A lysine on a loop of the phage tail assembly protein from Burkholderiales sat at the center of this binding site, surrounded by side chains from both chains of an antibody Fv. All structures and outcomes here were computed, and none was confirmed by experiment.

Target sequence: MAKLTLKHPLVVGKTTIAHLTFREYTTAEDYLAFDKRGGVAQRIALIASMTGTDEELVKRLRGPDYRRAEKMADGLMAADEDEAGDGAGDESDTSPEDPQAAEAQKK

Starting Fv: VH: QVQLVQSGAEVKKPGASVKVSCKASGYTSTEPNLNWVRQAPGQGLEWMGDIDLEKGKIQYDKKFQGRVTMTRDTSISTAYMELSRLRSDDTAVYYCARDGYSENIVYGILVWGQGTTVTVSS VL: DIQMTQSPSFLSASVGDRVTITCRASQGISSFLAWYQQKPEKAPKRLIYAASTLQSGVPSRFSGSGSGTEFTLTISSLQPEDFATYYCQQDYSHLYTFGQGTKLEIK

Binder residues carry H: for the heavy chain or L: for the light, and target residues have no prefix. Numbering is sequential along each chain.

At the start, that lysine, Lys14, formed salt bridges with H:Asp50 and H:Asp99 and a hydrogen bond with H:Asn35, while H:Asn33, H:Val106 and L:Tyr96 lay against it. CDR-H3 touched the strand carrying Thr15 and Ile17, and CDR-L1 reached the helical residues Glu56 and Leu57. Each step was made on, and compared with, the best design so far, called the template. Only predicted improvements were carried forward.

The first step changed H:Asp99 to Ile in CDR-H3, which was predicted to weaken binding. Isoleucine cannot replace the aspartate's salt bridge to Lys14, a likely cause, although the variant could not be placed reliably on the target.

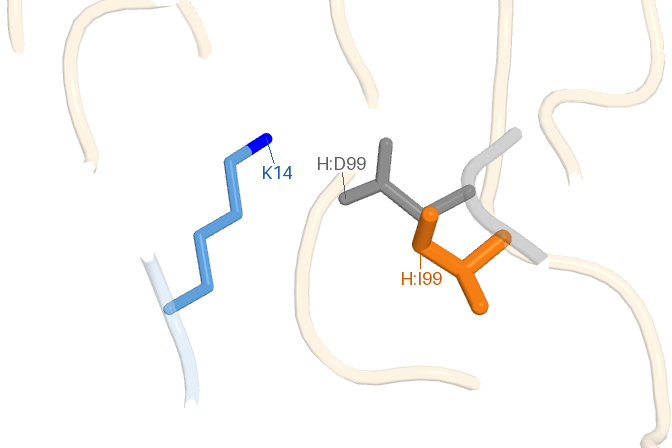
H:Asp99 to Ile beside Lys14, with the old side chain gray, the new one orange and target residues blue. The close-ups each come from a single predicted structure, whose polar contacts are dashed; the description keeps to bonds found in a majority of the models.

Pairing H:Glu103 to Arg with L:Tyr92 to His left predicted affinity about level. H:103 only grazed Gly52 with either charge. The histidine in CDR-L3 preserved the packing on Val12 and the backbone hydrogen bond with Gly13, and added a hydrogen bond to Arg60 without evident benefit to the pair.

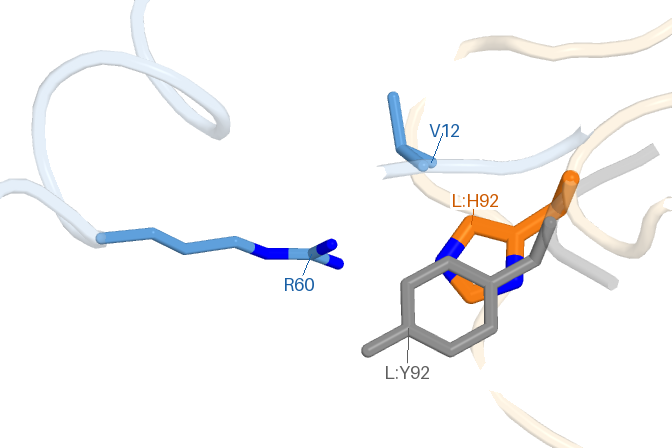
L:Tyr92 to His, with Val12 and Arg60.

Once L:Ser30 to Ile was in the sequence, computed affinity was higher. The serine in CDR-L1 had touched only Glu56, whereas isoleucine also reached Asp54 and Leu57. Its branched hydrocarbon probably covered the leucine and the carbon stems of the acidic side chains. This variant became the template.

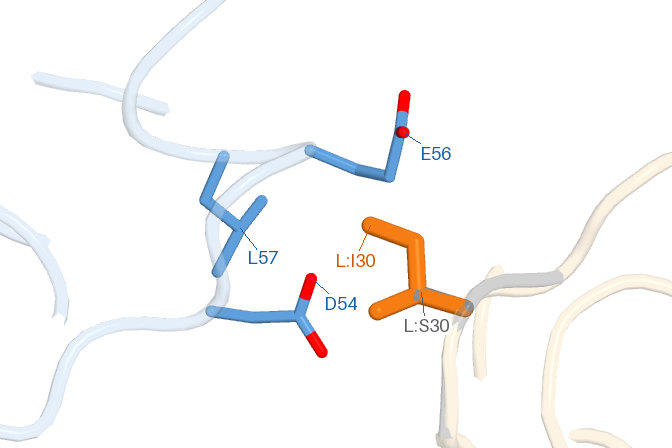
L:Ser30 to Ile, with Asp54, Glu56 and Leu57.

The modeled complex suggested that H:Asn104 to Asp did not appreciably change binding. Both residues merely brushed Thr15, so the new charge apparently had little to act on.

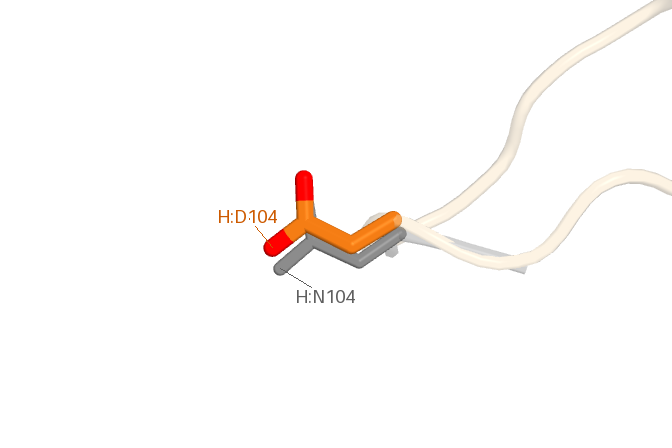
H:Asn104 to Asp, with no target residue near enough to be drawn.

With L:Tyr96 to Trp, the predicted grip was about as tight as before. The larger ring in CDR-L3 still rested on Lys14, and the loss of H:Asn33's contact with that lysine brought no apparent net cost.

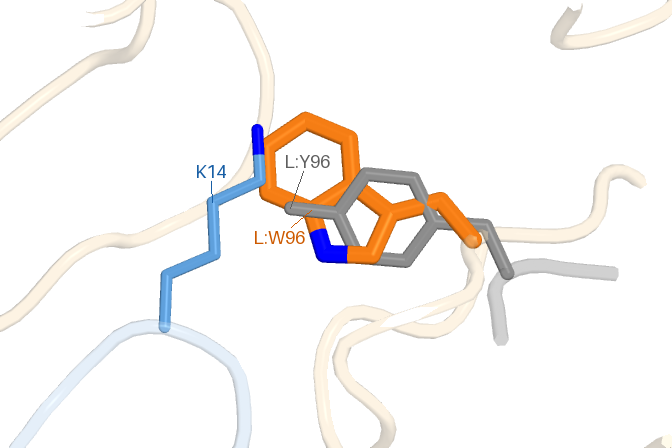
L:Tyr96 to Trp beside Lys14.

Once it carried L:Tyr96 to Phe, the binder was expected to hold the target more loosely. The ring still met Lys14, and H:Ile105 picked up contact with Ile17, so the contacts did not explain the drop. Tyrosine and tryptophan both have a polar group that phenylalanine lacks, which may matter beside a charged amine.

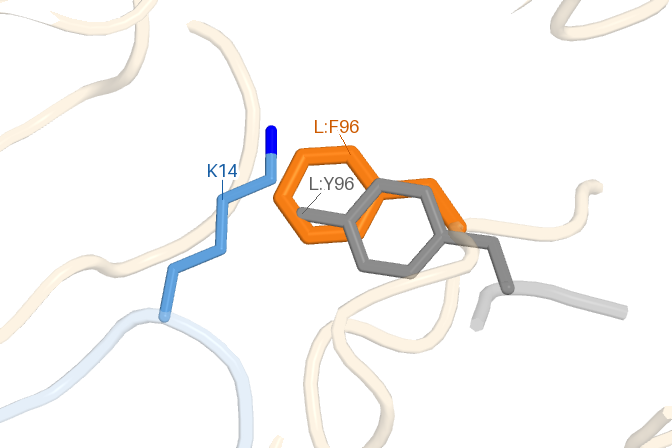
L:Tyr96 to Phe beside Lys14.

The prediction for H:Asp99 to Gln was weaker binding. No trustworthy pose emerged. Since a polar amide fell short, as isoleucine had, Lys14 probably needed the aspartate's negative charge.

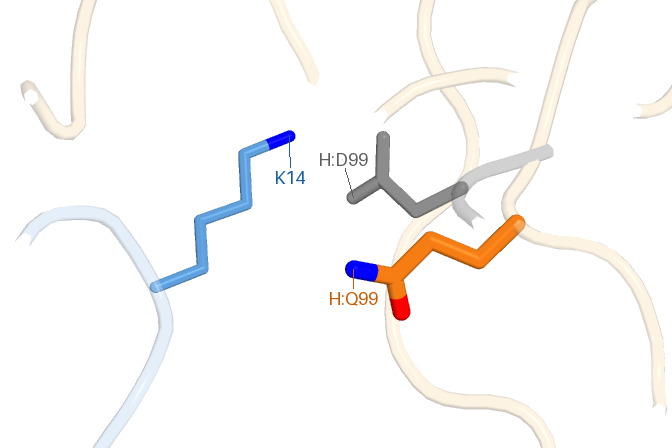
H:Asp99 to Gln beside Lys14.

Changing H:Asn33 to Tyr in CDR-H1 gave a predicted gain in affinity. Tyrosine lay against Lys14 as asparagine had, plausibly offering a broader surface to the lysine's hydrocarbon stem. The light chain engaged more too: L:His94 now touched Lys14, and L:Tyr96 hydrogen-bonded to it. The mutation joined the template.

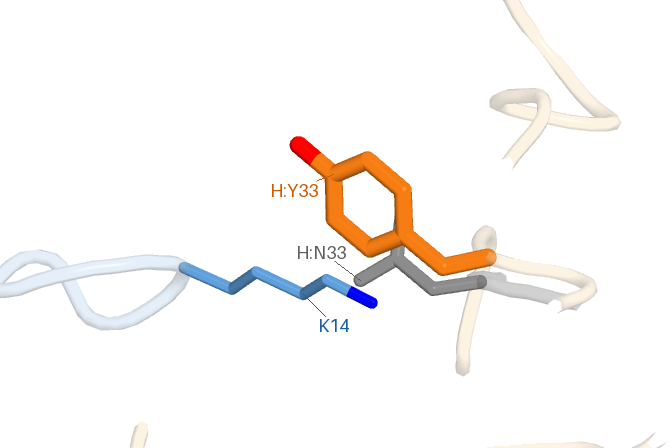
H:Asn33 to Tyr beside Lys14.

With H:Ile105 to Gln and L:Ile30 to Glu both in the sequence, computed affinity was lower. The glutamine kept Thr15, reached Asp54 and Leu57, and hydrogen-bonded to the Asp54 backbone. The glutamate traded isoleucine's packing for a salt bridge with Arg60, but sat near the like charge of Glu56. Elsewhere, H:Asn104 met Ile17 and L:Tyr96 lost its hydrogen bond to Lys14. Repulsion and lost packing may have outweighed the gains, though neither mutation was tested alone.

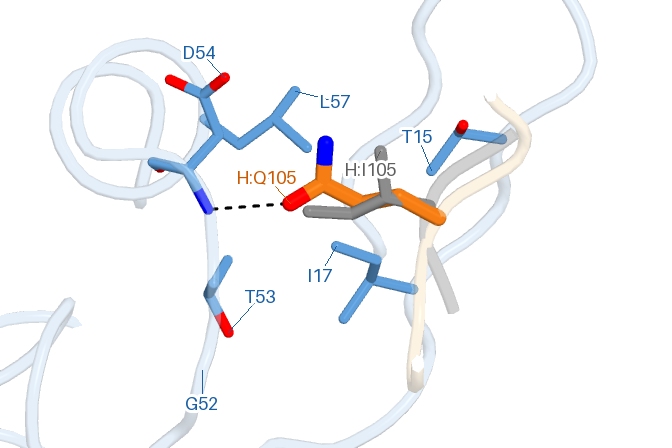
H:Ile105 to Gln, with target residues including Thr15, Asp54 and Leu57.

Modeling suggested that L:Tyr92 to Trp loosened binding. In this template, the tyrosine both leaned on Arg60 and hydrogen-bonded to it. Tryptophan retained the contacts with Val12, Gly13 and Arg60 and added Leu57, but gave up the Arg60 hydrogen bond. That loss may have contributed, yet histidine had made such a bond without an evident gain, so the ring's bulk could also have mattered.

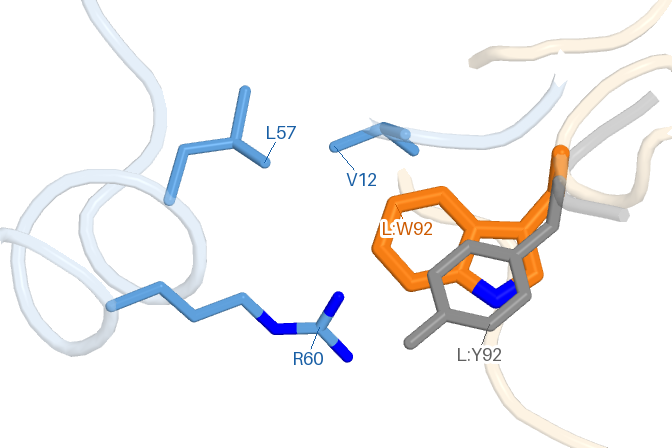
L:Tyr92 to Trp, with Val12, Leu57 and Arg60.

With H:Ile105 to Arg and L:His94 to Ser together, the predicted grip was tighter than before. Arginine stayed against Thr15 and was long enough to form a salt bridge with Asp54, which also gained a hydrogen bond from L:Ser31. The small serine at L:94 touched Gly13, where histidine had touched Lys14. Better pairing with Asp54 was a plausible cause, but the credit could not be divided. Both mutations entered the template.

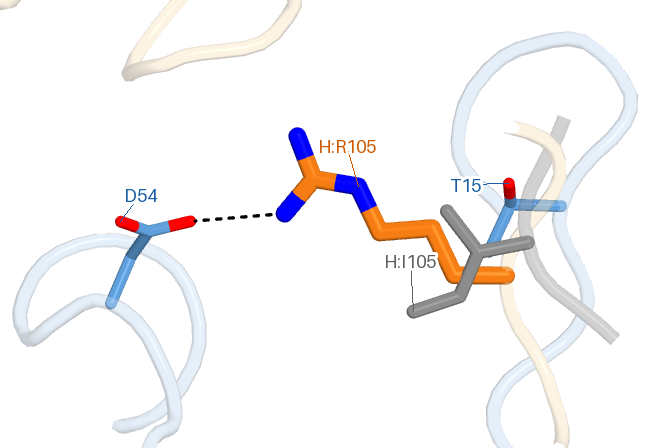
H:Ile105 to Arg, with Thr15 and Asp54.

Once it carried H:Asp50 to Arg and H:Glu103 to Tyr, the binder was expected to bind far more loosely. Its position on the target was uncertain. H:Glu103 had only skimmed Thr21, whereas H:Asp50 in CDR-H2 had formed a salt bridge with Lys14. Putting a positive charge beside the lysine was therefore the likelier cause.

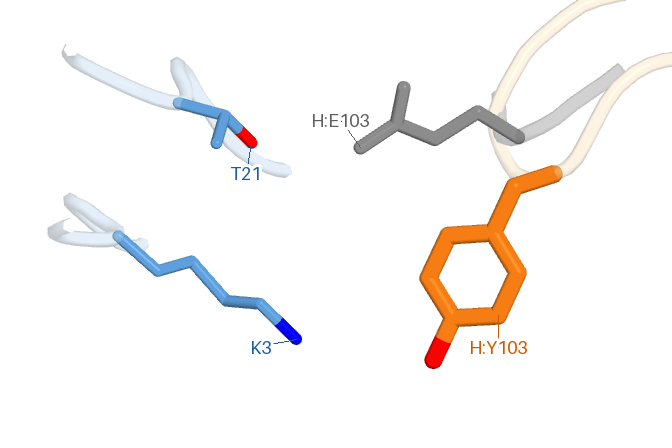
H:Glu103 to Tyr, with Lys3 and Thr21.

Mutating L:Ile30 to Tyr was predicted to weaken binding. The ring lay on Arg60 instead of Asp54, Glu56 and Leu57. Other contacts went too: H:Arg105 with Thr15, L:Ser31 with Asp54, and L:Phe32 with Leu57. H:Glu103 now met Thr53 and made a backbone hydrogen bond with Asp54, bringing their negative charges close. The ring seemed too large for isoleucine's place, shifting the surrounding interface.

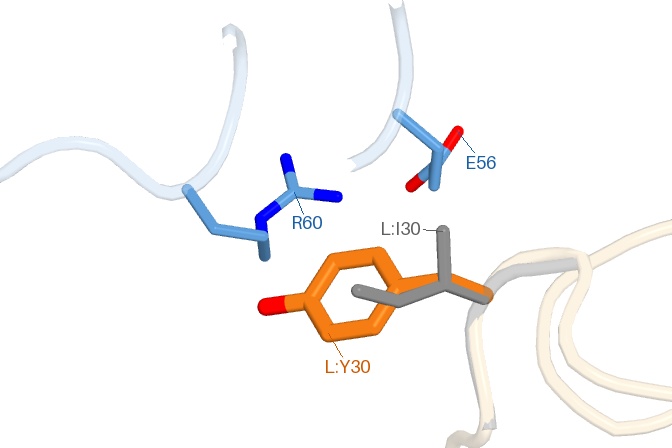
L:Ile30 to Tyr, with Glu56 and Arg60.

Changing L:Phe32 to Met gave a predicted loss of affinity. Phenylalanine had spanned Val12 on a strand and Leu57 on a helix, while methionine reached only Val12. L:Ser31 also lost its bond to Asp54, although H:Arg105 gained contact with Ile17. A broad, rigid ring probably bridged the two hydrophobic residues better than a flexible chain.

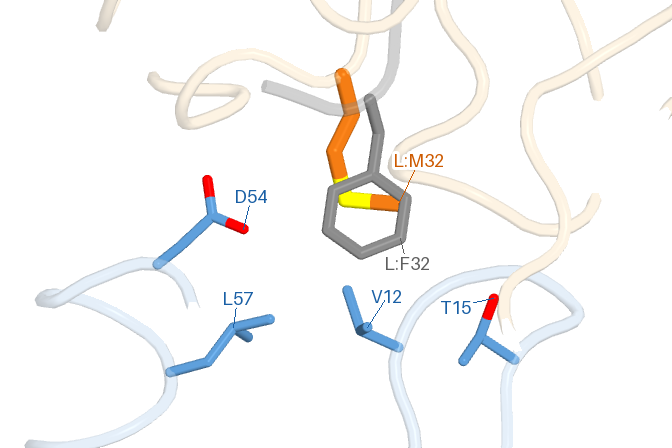
L:Phe32 to Met, with Val12, Thr15, Asp54 and Leu57.

Once H:Asn104 to Leu was in the sequence, computed affinity was essentially unchanged. By now the asparagine lay on Ile17 and hydrogen-bonded to the His19 backbone. Leucine instead engaged Thr16 through packing and a backbone hydrogen bond. H:Arg105 lost its Asp54 salt bridge but met Ile17, and L:Phe32 met Thr15, so the exchanges apparently balanced.

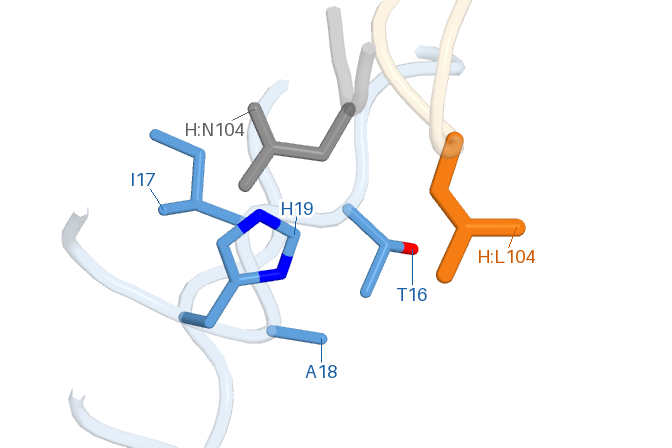
H:Asn104 to Leu, with Thr16, Ile17, Ala18 and His19.

The modeled complex suggested that L:Ile30 to Gly loosened binding greatly. Lacking a side chain, glycine scarcely reached Asp54 and Glu56 and lost Leu57. The salt bridge from H:Arg105 to Asp54 also disappeared, although L:Ser31 gained a backbone hydrogen bond to that aspartate. Lost packing, perhaps with a floppier loop, could account for the large drop.

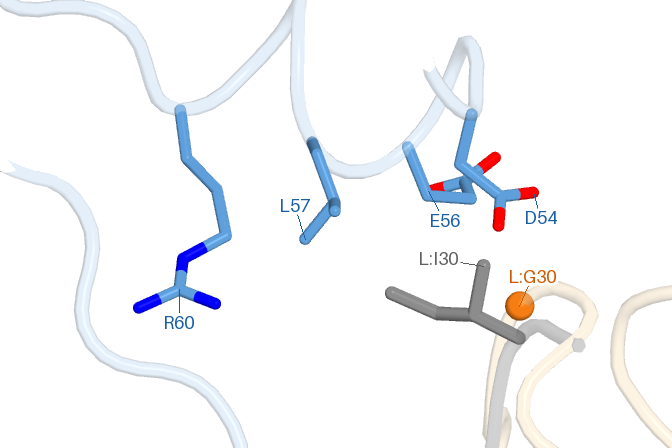
L:Ile30 to Gly, with Asp54, Glu56, Leu57 and Arg60.

With H:Asp99 to Leu and H:Glu103 to Val together, the predicted grip was far looser than before. No dependable pose was found. H:Glu103 had been marginal beside Thr21, and each earlier replacement of H:Asp99 had hurt, so the missing salt bridge to Lys14 was the main suspect, though the valine may have added to the loss.

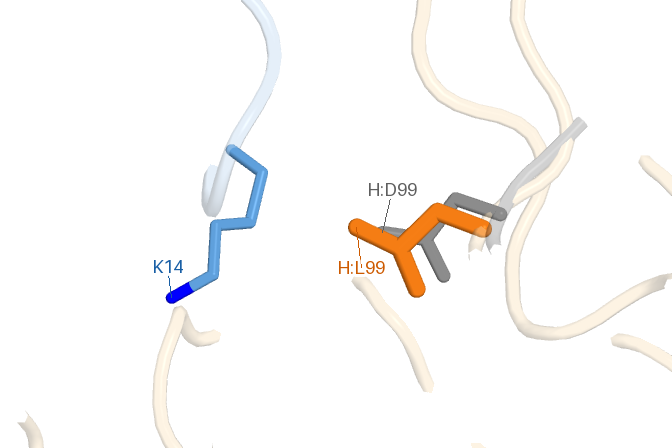
H:Asp99 to Leu beside Lys14.

The best design overall combined L:Ser30 to Ile, H:Asn33 to Tyr, H:Ile105 to Arg and L:His94 to Ser. It was predicted to bind far better than the start, with a confidently modeled interface.

Its sequence: VH: QVQLVQSGAEVKKPGASVKVSCKASGYTSTEPYLNWVRQAPGQGLEWMGDIDLEKGKIQYDKKFQGRVTMTRDTSISTAYMELSRLRSDDTAVYYCARDGYSENRVYGILVWGQGTTVTVSS VL: DIQMTQSPSFLSASVGDRVTITCRASQGIISFLAWYQQKPEKAPKRLIYAASTLQSGVPSRFSGSGSGTEFTLTISSLQPEDFATYYCQQDYSSLYTFGQGTKLEIK

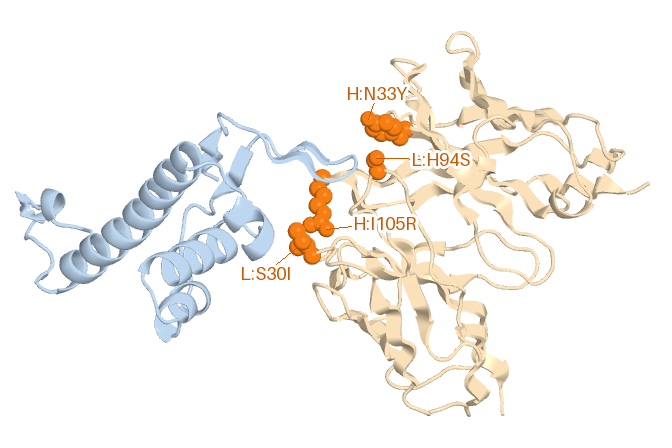
The whole final complex, with the target pale blue, the binder pale orange and side chains that differ from the start as orange spheres.

Above all, the predictions favored an acidic, aromatic-lined pocket for Lys14. H:Asp50 and H:Asp99 supplied the charge, H:Asn35 a hydrogen bond, and H:Tyr33 and H:Val106 the walls, along with tyrosine or tryptophan at L:96. Toward the helical residues, they favored a medium-sized branched hydrophobe at L:30, phenylalanine at L:32 to span Val12 and Leu57, and tyrosine at L:92 against Val12, Gly13 and Arg60. Arginine at H:105, within reach of Asp54, was favored together with serine at L:94, while H:104 tolerated both an acid and a hydrophobe.

The predictions argued against removing or reversing the negative charge around Lys14, and against glycine, a bulky ring or probably an acid at L:30. They also disfavored seemingly conservative swaps to methionine at L:32, tryptophan at L:92 and phenylalanine at L:96.